# What makes a nanobody a better binder for a streptococcal DUF1398 domain protein?

The target is a DUF1398 domain-containing protein from Streptococcus; the sequence below may be only one domain of it. The binder is a nanobody, numbered sequentially along the chain shown. Every structure and every outcome here is computed, not measured in an experiment.

Target: MLNIIDIQKAHETFTGPDFPKLIQAFKEMGMVANTVSLEKGLVTYTDLVGDFVQQTGYQVHTLIALQADKEQAQADLKAHQSGQTTFPTFCEDMAKSGIAYWTIDLEAMTCTYYGQNDKAVMIENIQESNVIIKEKMICH

Starting nanobody: EVQLVESGGGLVQAGESLRLSCAASGSTFPTLILGWYRQPPGKQREGVAAIRSRGKATYAESVKGRFAISKANAKNTVYLQMNSLRPEDTAVYYCKVAGGQTLYWGQGTQVTVSS

Predicted starting complex, target first:
Amino acid sequence: MLNIIDIQKAHETFTGPDFPKLIQAFKEMGMVANTVSLEKGLVTYTDLVGDFVQQTGYQVHTLIALQADKEQAQADLKAHQSGQTTFPTFCEDMAKSGIAYWTIDLEAMTCTYYGQNDKAVMIENIQESNVIIKEKMICH
Amino acid sequence: EVQLVESGGGLVQAGESLRLSCAASGSTFPTLILGWYRQPPGKQREGVAAIRSRGKATYAESVKGRFAISKANAKNTVYLQMNSLRPEDTAVYYCKVAGGQTLYWGQGTQVTVSS
């Protein structure tokens, strides 16, 4: 069973260039995925048997668009990855573009962004050196 | 709305086999973990088996070596092959799908194993 305290401790311990160690620590806990939900304002951590542990995530003020705009979401993602926006602004931009949540799959090493209809809007491959993946795992 | 439908339950003799299946109705939705739980008479629901998106399976100790979980990747369908059934395997069997932020549960299918 996953434990929020252990997840937070690992996140605090493995900062910056230690992302590979963070990923390994999460896998050793038995984590297979995490989901940041803008529509629910929650972060969900999923274990090997499909049980959840949840914590409060960022609370968007923008209503999530009913239909996703893939081109705008991709542009906003690139702007964020280049350092042009803060994480709160990124979350608001995603909501405006119709992104309801995203899931990081630690076995596949992908981040998939979903609209309100549960359909994938865009998928990115995650590199362990990617600083942005850390904030996508814990939205606080 | 997504619905999970279990099938393959029934009444069997101890030592026999059954195969359960669970199919999702509706359009595709994200699936991270597919699994089976059971609720024996007068007991709490307990985990039986789970299979991850990349195919690795996990089993309750009481069913290891007797039960096998598998999935059909293109259909969001999960199977539970139950061999060497025992009276203590008698339960309502539930399909579970973890979709990242939502858990989906089936309605259940009865498995009864007589001595």

The site is mostly a strand surface. Target Val32, Ala33, Val49, Gly50 and Phe52 offer nonpolar contacts, Thr35, Ser37 and Thr46 add polar groups, and Asp51, Asp105, Glu107 and Asp118 bring negative charge. In the starting design, CDR1 residues Leu32 and Ile33 lie against the nonpolar part, CDR2 residues Arg52 and Arg54 reach Glu107, and CDR3 runs from Lys96, near target Asp51, to Leu103, on target Phe52.

Each mutant below is compared with the reference, meaning the best design so far. A mutation carries forward only if its mutant becomes the new reference.

## Isoleucine 33 to glutamate, with threonine 58 to lysine

This double mutant is expected to be a far weaker binder, so the reference stays. In the reference, Ile33 sits in CDR1 against target Val32, Val49 and Gly50, and Thr58 in CDR2 touches Val49. With both mutations, the model no longer settles on a binding pose. A likely reason is that Glu33 puts a charge where the surroundings are nonpolar, though the pair can't be separated.

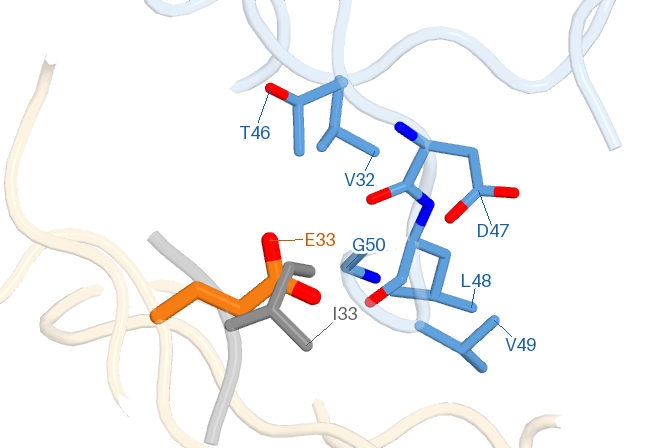
Isoleucine 33 to glutamate, with the old side chain gray, the new one orange and target residues including Val32, Val49 and Gly50 blue. Here and below, any dashes link polar atoms that lie close in one sampled model; only those that persist from model to model count as bonds in the text.

## Glycine 100 to glutamate

Predicted affinity falls sharply, and the mutation is dropped. Gly100, in CDR3, has no side chain and gives a backbone hydrogen bond to target Thr35. The glutamate mutant has no reliable predicted pose, so there are no new contacts to read. Perhaps a bulky charged side chain is poorly accommodated here.

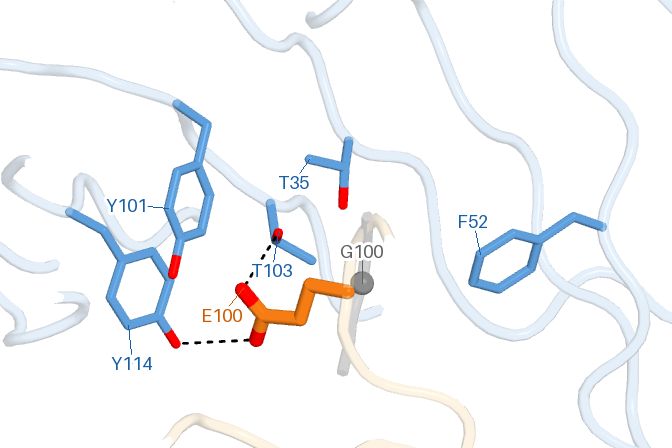
Glycine 100 to glutamate, shown with target Thr35, Phe52, Tyr101, Thr103 and Tyr114.

## Isoleucine 33 to leucine

This mutant is predicted to bind about as well as the reference, which stays in place. Leu33 keeps Ile33's contacts with target Val49 and Gly50, and exchanges Val32 for Leu48. Nearby, binder Leu32 loses Thr46 but gains Asp105. One nonpolar side chain replaces another of the same size, which probably explains the small effect.

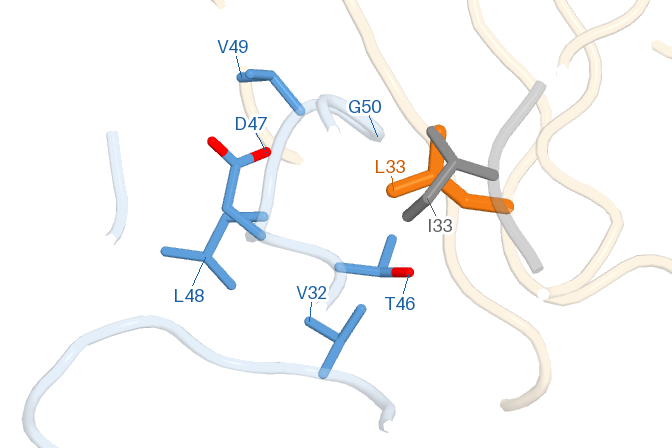
Isoleucine 33 to leucine, shown with target Val32, Leu48, Val49 and Gly50 among its neighbors.

## Leucine 32 to tyrosine

The tyrosine mutant is a far poorer predicted binder, and the reference is unchanged. Leu32, in CDR1, lies on target Ala33, Thr46 and Thr103. Once tyrosine replaces it, the prediction gives no dependable placement of the nanobody. The larger, more polar ring may not fit where leucine does, but without a trustworthy pose that remains a guess.

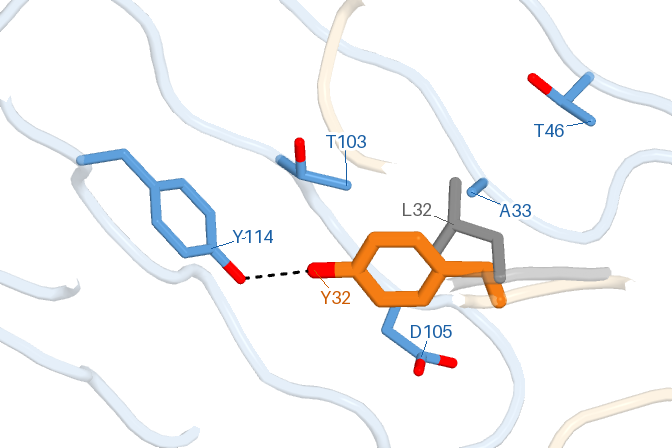
Leucine 32 to tyrosine, shown with target Ala33, Thr46, Thr103, Asp105 and Tyr114.

## Alanine 98 to aspartate

Predicted affinity is essentially unchanged, so the reference stays. Ala98, in CDR3, rests on target Gly50 and Phe52. Asp98 makes only marginal contact with Thr46 and Gly50, and binder Lys96 loses its salt bridge with target Asp51. Elsewhere, the CDR2 residues Arg52, Arg54 and Thr58 each pick up a contact, which may offset the losses.

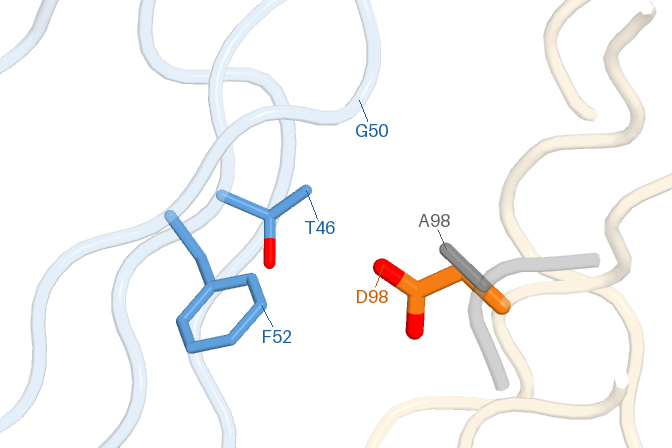
Alanine 98 to aspartate, shown with target Thr46, Gly50 and Phe52.

## Arginine 52 to glutamate, with arginine 54 to tryptophan

This pair is expected to make a much weaker binder, and neither mutation is kept. Both arginines are in CDR2: Arg52 touches target Leu48 and forms a salt bridge with Glu107, while Arg54 lies against Glu107 too. The double mutant loses any confident docking. Glu52 would bring negative charge toward a negative residue, a plausible cause, but the contribution of Trp54 is unknown.

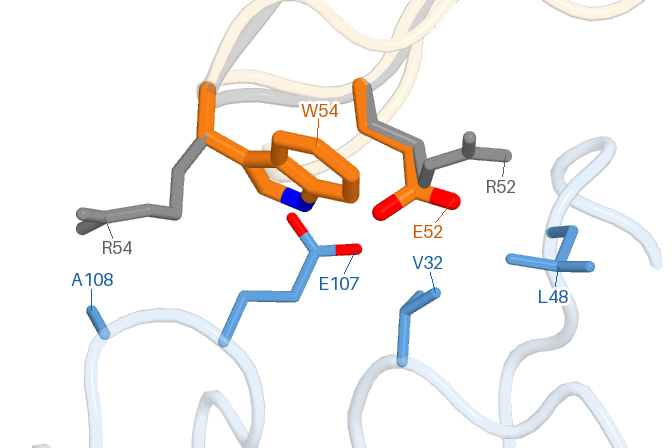
Arginine 52 to glutamate and arginine 54 to tryptophan, laid onto the earlier design's pose, with target Val32, Leu48, Glu107 and Ala108.

## Arginine 52 to threonine

Predicted affinity rises, and this mutant becomes the new reference. Arg52's salt bridge with target Glu107 is gone, but Thr52 still touches that residue and hydrogen-bonds to it. Binder Ile33 and Lys56 gain contact with target Leu48, and Arg54 reaches Ala108. The shorter side chain may let its neighbors settle closer, though the contacts alone don't show why losing a salt bridge should help.

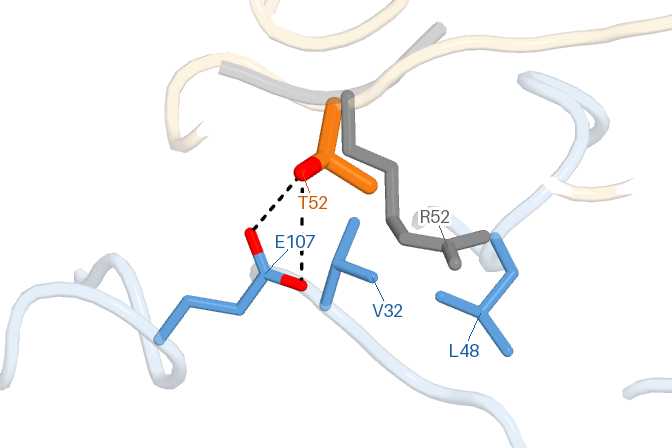
Arginine 52 to threonine, shown with target Val32, Leu48 and Glu107.

## Lysine 96 to arginine, with leucine 103 to tryptophan

The double mutant shows no real change in predicted affinity, so the reference, now carrying Thr52, stays. Arg96 keeps the hydrogen bond to the backbone of target Gly50 but loses Lys96's salt bridge with Asp51. Trp103 still covers Phe52, as Leu103 does. The backbone hydrogen bond from binder Gly100 to target Thr35 also disappears. Why these losses cost so little isn't clear from the contacts.

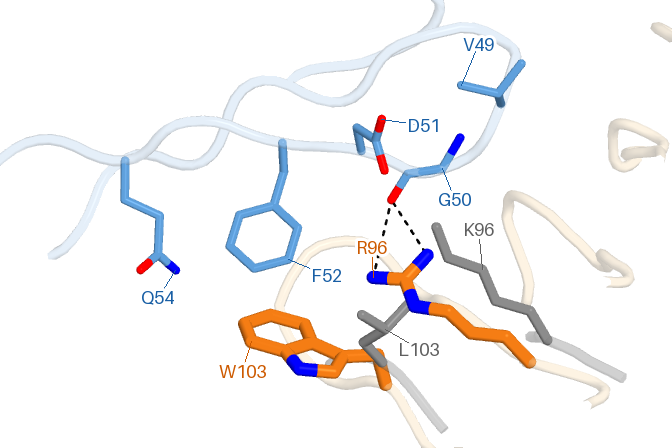
Lysine 96 to arginine and leucine 103 to tryptophan, shown with target Val49, Gly50, Asp51, Phe52 and Gln54.

## Arginine 54 to alanine

This mutant is predicted to bind about equally well, and the reference doesn't change. Arg54 lies over target Glu107 and Ala108 without a salt bridge to either. Ala54 keeps the contact with Glu107 and gives up Ala108. The long, charged side chain apparently contributes little here.

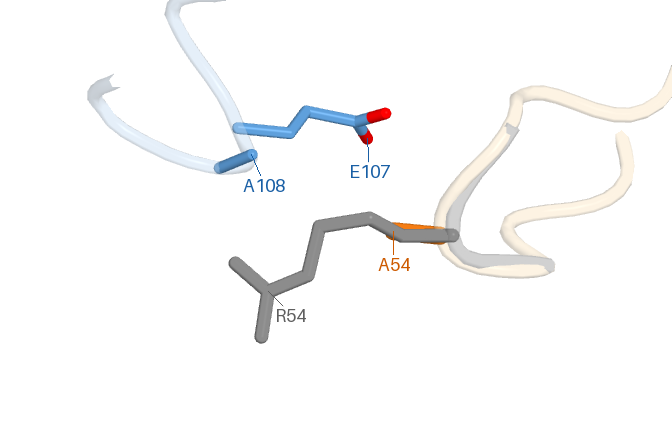
Arginine 54 to alanine, shown with target Glu107 and Ala108.

## Glycine 100 to proline, with leucine 103 to isoleucine

Together these mutations give a better predicted binder, and both carry forward into a new reference. Pro100 retains Gly100's backbone hydrogen bond to target Thr35 and adds side-chain contact with Thr35 and Tyr101. Ile103 stays on Phe52, just as Leu103 does. The added nonpolar surface of proline is a reasonable explanation, but the two mutations aren't tested apart.

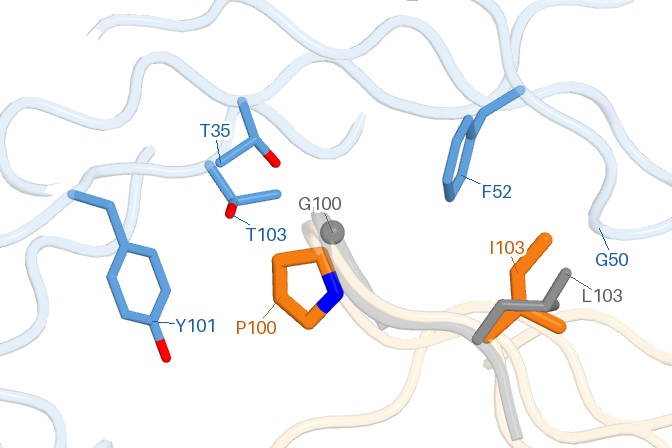
Glycine 100 to proline and leucine 103 to isoleucine, shown with target Thr35, Gly50, Phe52, Tyr101 and Thr103.

## Proline 30 to asparagine, with threonine 52 to histidine

Predicted affinity decreases, so both mutations are dropped. Asn30, in CDR1, keeps Pro30's contact with target Tyr114 and adds hydrogen bonds to Tyr101 and the backbone of Asp118. His52 touches Val32 and Glu107, but exchanges Thr52's hydrogen bond to Glu107 for one to Asp105. Binder Ser53 then loses its own bond to Asp105, and Tyr37 its bond to Asp51. Those losses may outweigh the gains.

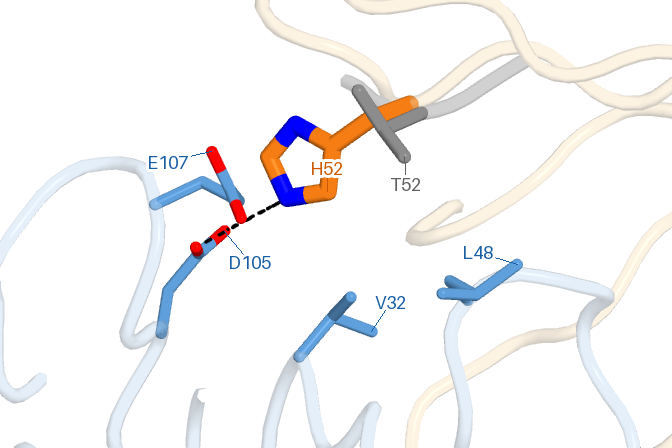
Threonine 52 to histidine, shown with target Val32, Leu48, Asp105 and Glu107.

## Serine 53 to lysine

The lysine mutant is predicted to be on a par with the reference, which is retained. Ser53, in CDR2, hydrogen-bonds to target Asp105; Lys53 replaces that with a salt bridge to the same residue. Binder Arg54 also gains a backbone hydrogen bond to Glu107. Opposite charges suit each other, yet the prediction shows no clear benefit over the smaller polar side chain.

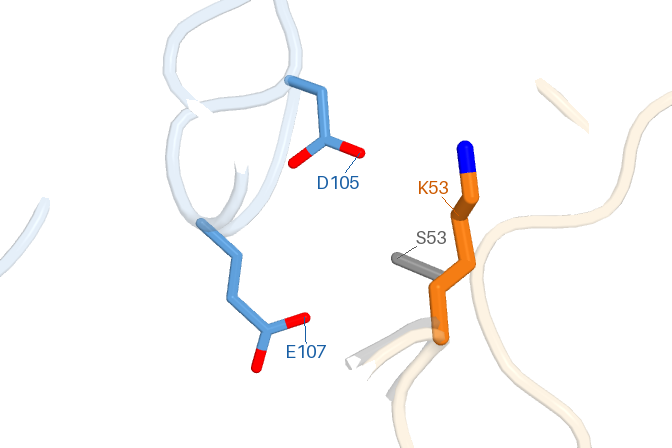
Serine 53 to lysine, shown with target Asp105 and Glu107.

## Leucine 32 to methionine, with threonine 52 to tyrosine

This mutant is expected to be a weaker binder, and the reference remains. Met32 keeps Leu32's contact with target Ala33 but trades Thr46 for Thr103. Tyr52 touches Val32 and Glu107, and hydrogen-bonds to Asp105 instead of Glu107. As a result, binder Ser53 no longer bonds to Asp105. Losing those small polar contacts may matter, but the pair can't be untangled.

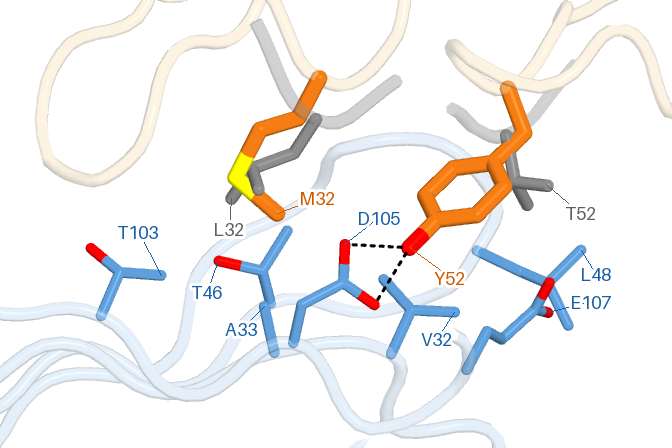
Threonine 52 to tyrosine and leucine 32 to methionine, shown with target Val32, Ala33, Thr46, Thr103, Asp105 and Glu107 among others.

## Isoleucine 33 to valine, with lysine 56 to threonine

Predicted affinity increases, and both mutations enter the new reference. Val33 keeps Ile33's contacts with target Leu48, Val49 and Gly50, losing only Val32. In CDR2, Lys56 hardly meets Glu107, whereas Thr56 hydrogen-bonds to it. That new bond may help, although Tyr37 loses its hydrogen bond to Asp51, and the two mutations come as a pair.

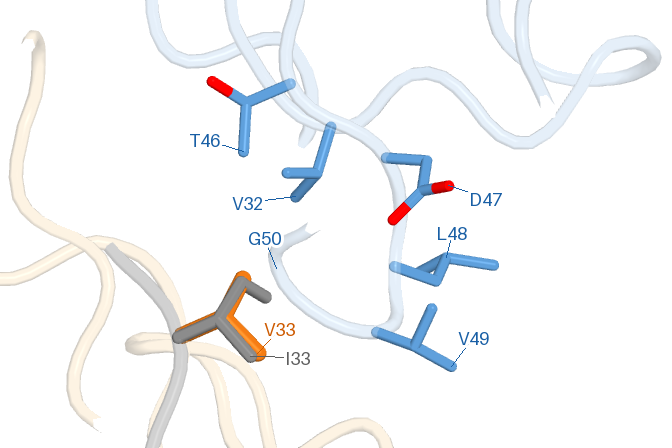
Isoleucine 33 to valine, shown with target Val32, Leu48, Val49 and Gly50 among its neighbors.

## Proline 30 to asparagine, with arginine 54 to glycine

The outcome is level: this mutant's predicted affinity matches the reference, which stays. Asn30 touches target Tyr114 and hydrogen-bonds to Tyr101 and the backbone of Asp118, where Pro30 has only nonpolar contact with Tyr114 and Asp118. Gly54 leaves just a trace of Arg54's contact with Glu107 and loses Ala108. The gains and losses may simply balance.

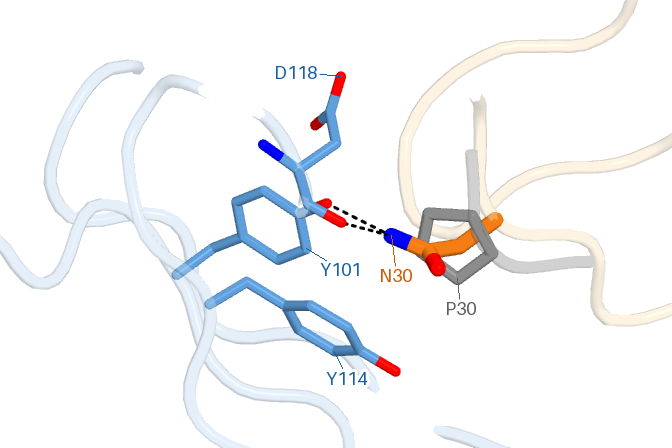
Proline 30 to asparagine, shown with target Tyr101, Tyr114 and Asp118.

## Proline 30 to asparagine, with glycine 99 to lysine

Again the mutant is predicted to bind about as well as the reference, so neither mutation is kept. Asn30 touches Tyr114 and hydrogen-bonds to Tyr101. Gly99, in CDR3, has no lasting contact with the target, while Lys99 forms a salt bridge with Asp118. However, Pro100 loses its backbone hydrogen bond to Thr35, which may cancel the benefit.

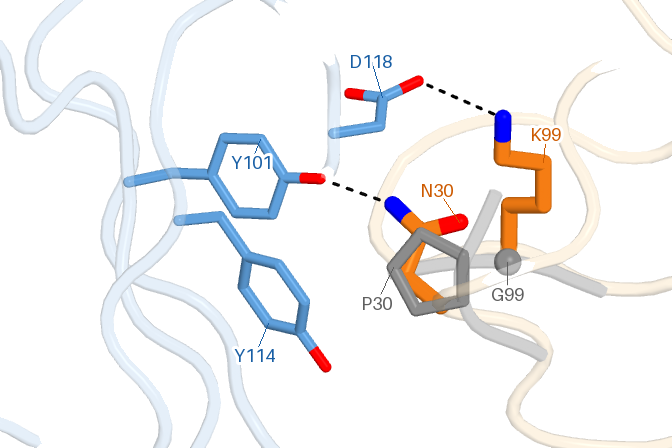
Proline 30 to asparagine and glycine 99 to lysine, shown with target Tyr101, Tyr114 and Asp118.

## The final design

The best design is the last reference, combining valine 33, threonine 52, threonine 56, proline 100 and isoleucine 103. It is a far better predicted binder than the starting nanobody, with a confidently predicted interface.

Final nanobody: EVQLVESGGGLVQAGESLRLSCAASGSTFPTLVLGWYRQPPGKQREGVAAITSRGTATYAESVKGRFAISKANAKNTVYLQMNSLRPEDTAVYYCKVAGPQTIYWGQGTQVTVSS

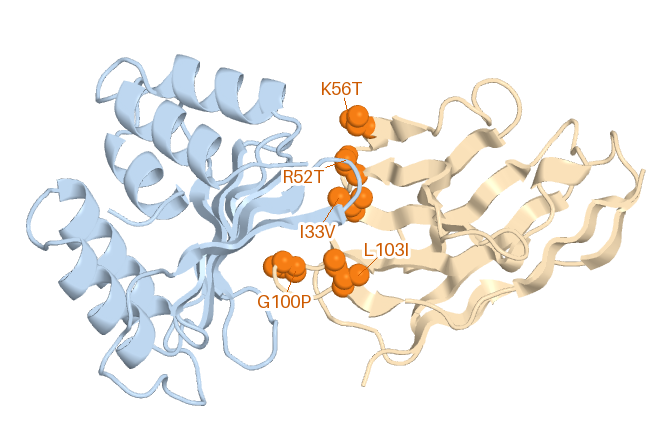
The whole final complex, target pale blue and nanobody pale orange, with the side chains that differ from the start as orange spheres.

## What this target wants from a binder

The predictions favor a nonpolar CDR1 center. Position 33 suits a medium-sized aliphatic side chain against target Leu48, Val49 and Gly50; leucine is tolerated, valine belongs to an improved pair, and glutamate appears only in a failed one. At position 32, keep leucine: tyrosine fails alone, and methionine appears in a weaker pair.

In CDR2, position 52 favors a small polar residue that hydrogen-bonds to target Glu107. Threonine is the clearest single gain, while glutamate, histidine and tyrosine all sit in poorer double mutants. Threonine 56 may add another bond to Glu107. Serine or lysine serves at 53, facing Asp105, and position 54 is forgiving of small residues.

In CDR3, position 100 favors compact proline beside Thr35 and Tyr101, and glutamate is best avoided. Position 103 needs a nonpolar side chain on Phe52. Lysine 96 makes polar contacts with Gly50 and Asp51, though arginine is tolerated in a pair. More generally, a new hydrogen bond or salt bridge isn't enough by itself: at positions 30, 53 and 99, such additions bring no predicted gain.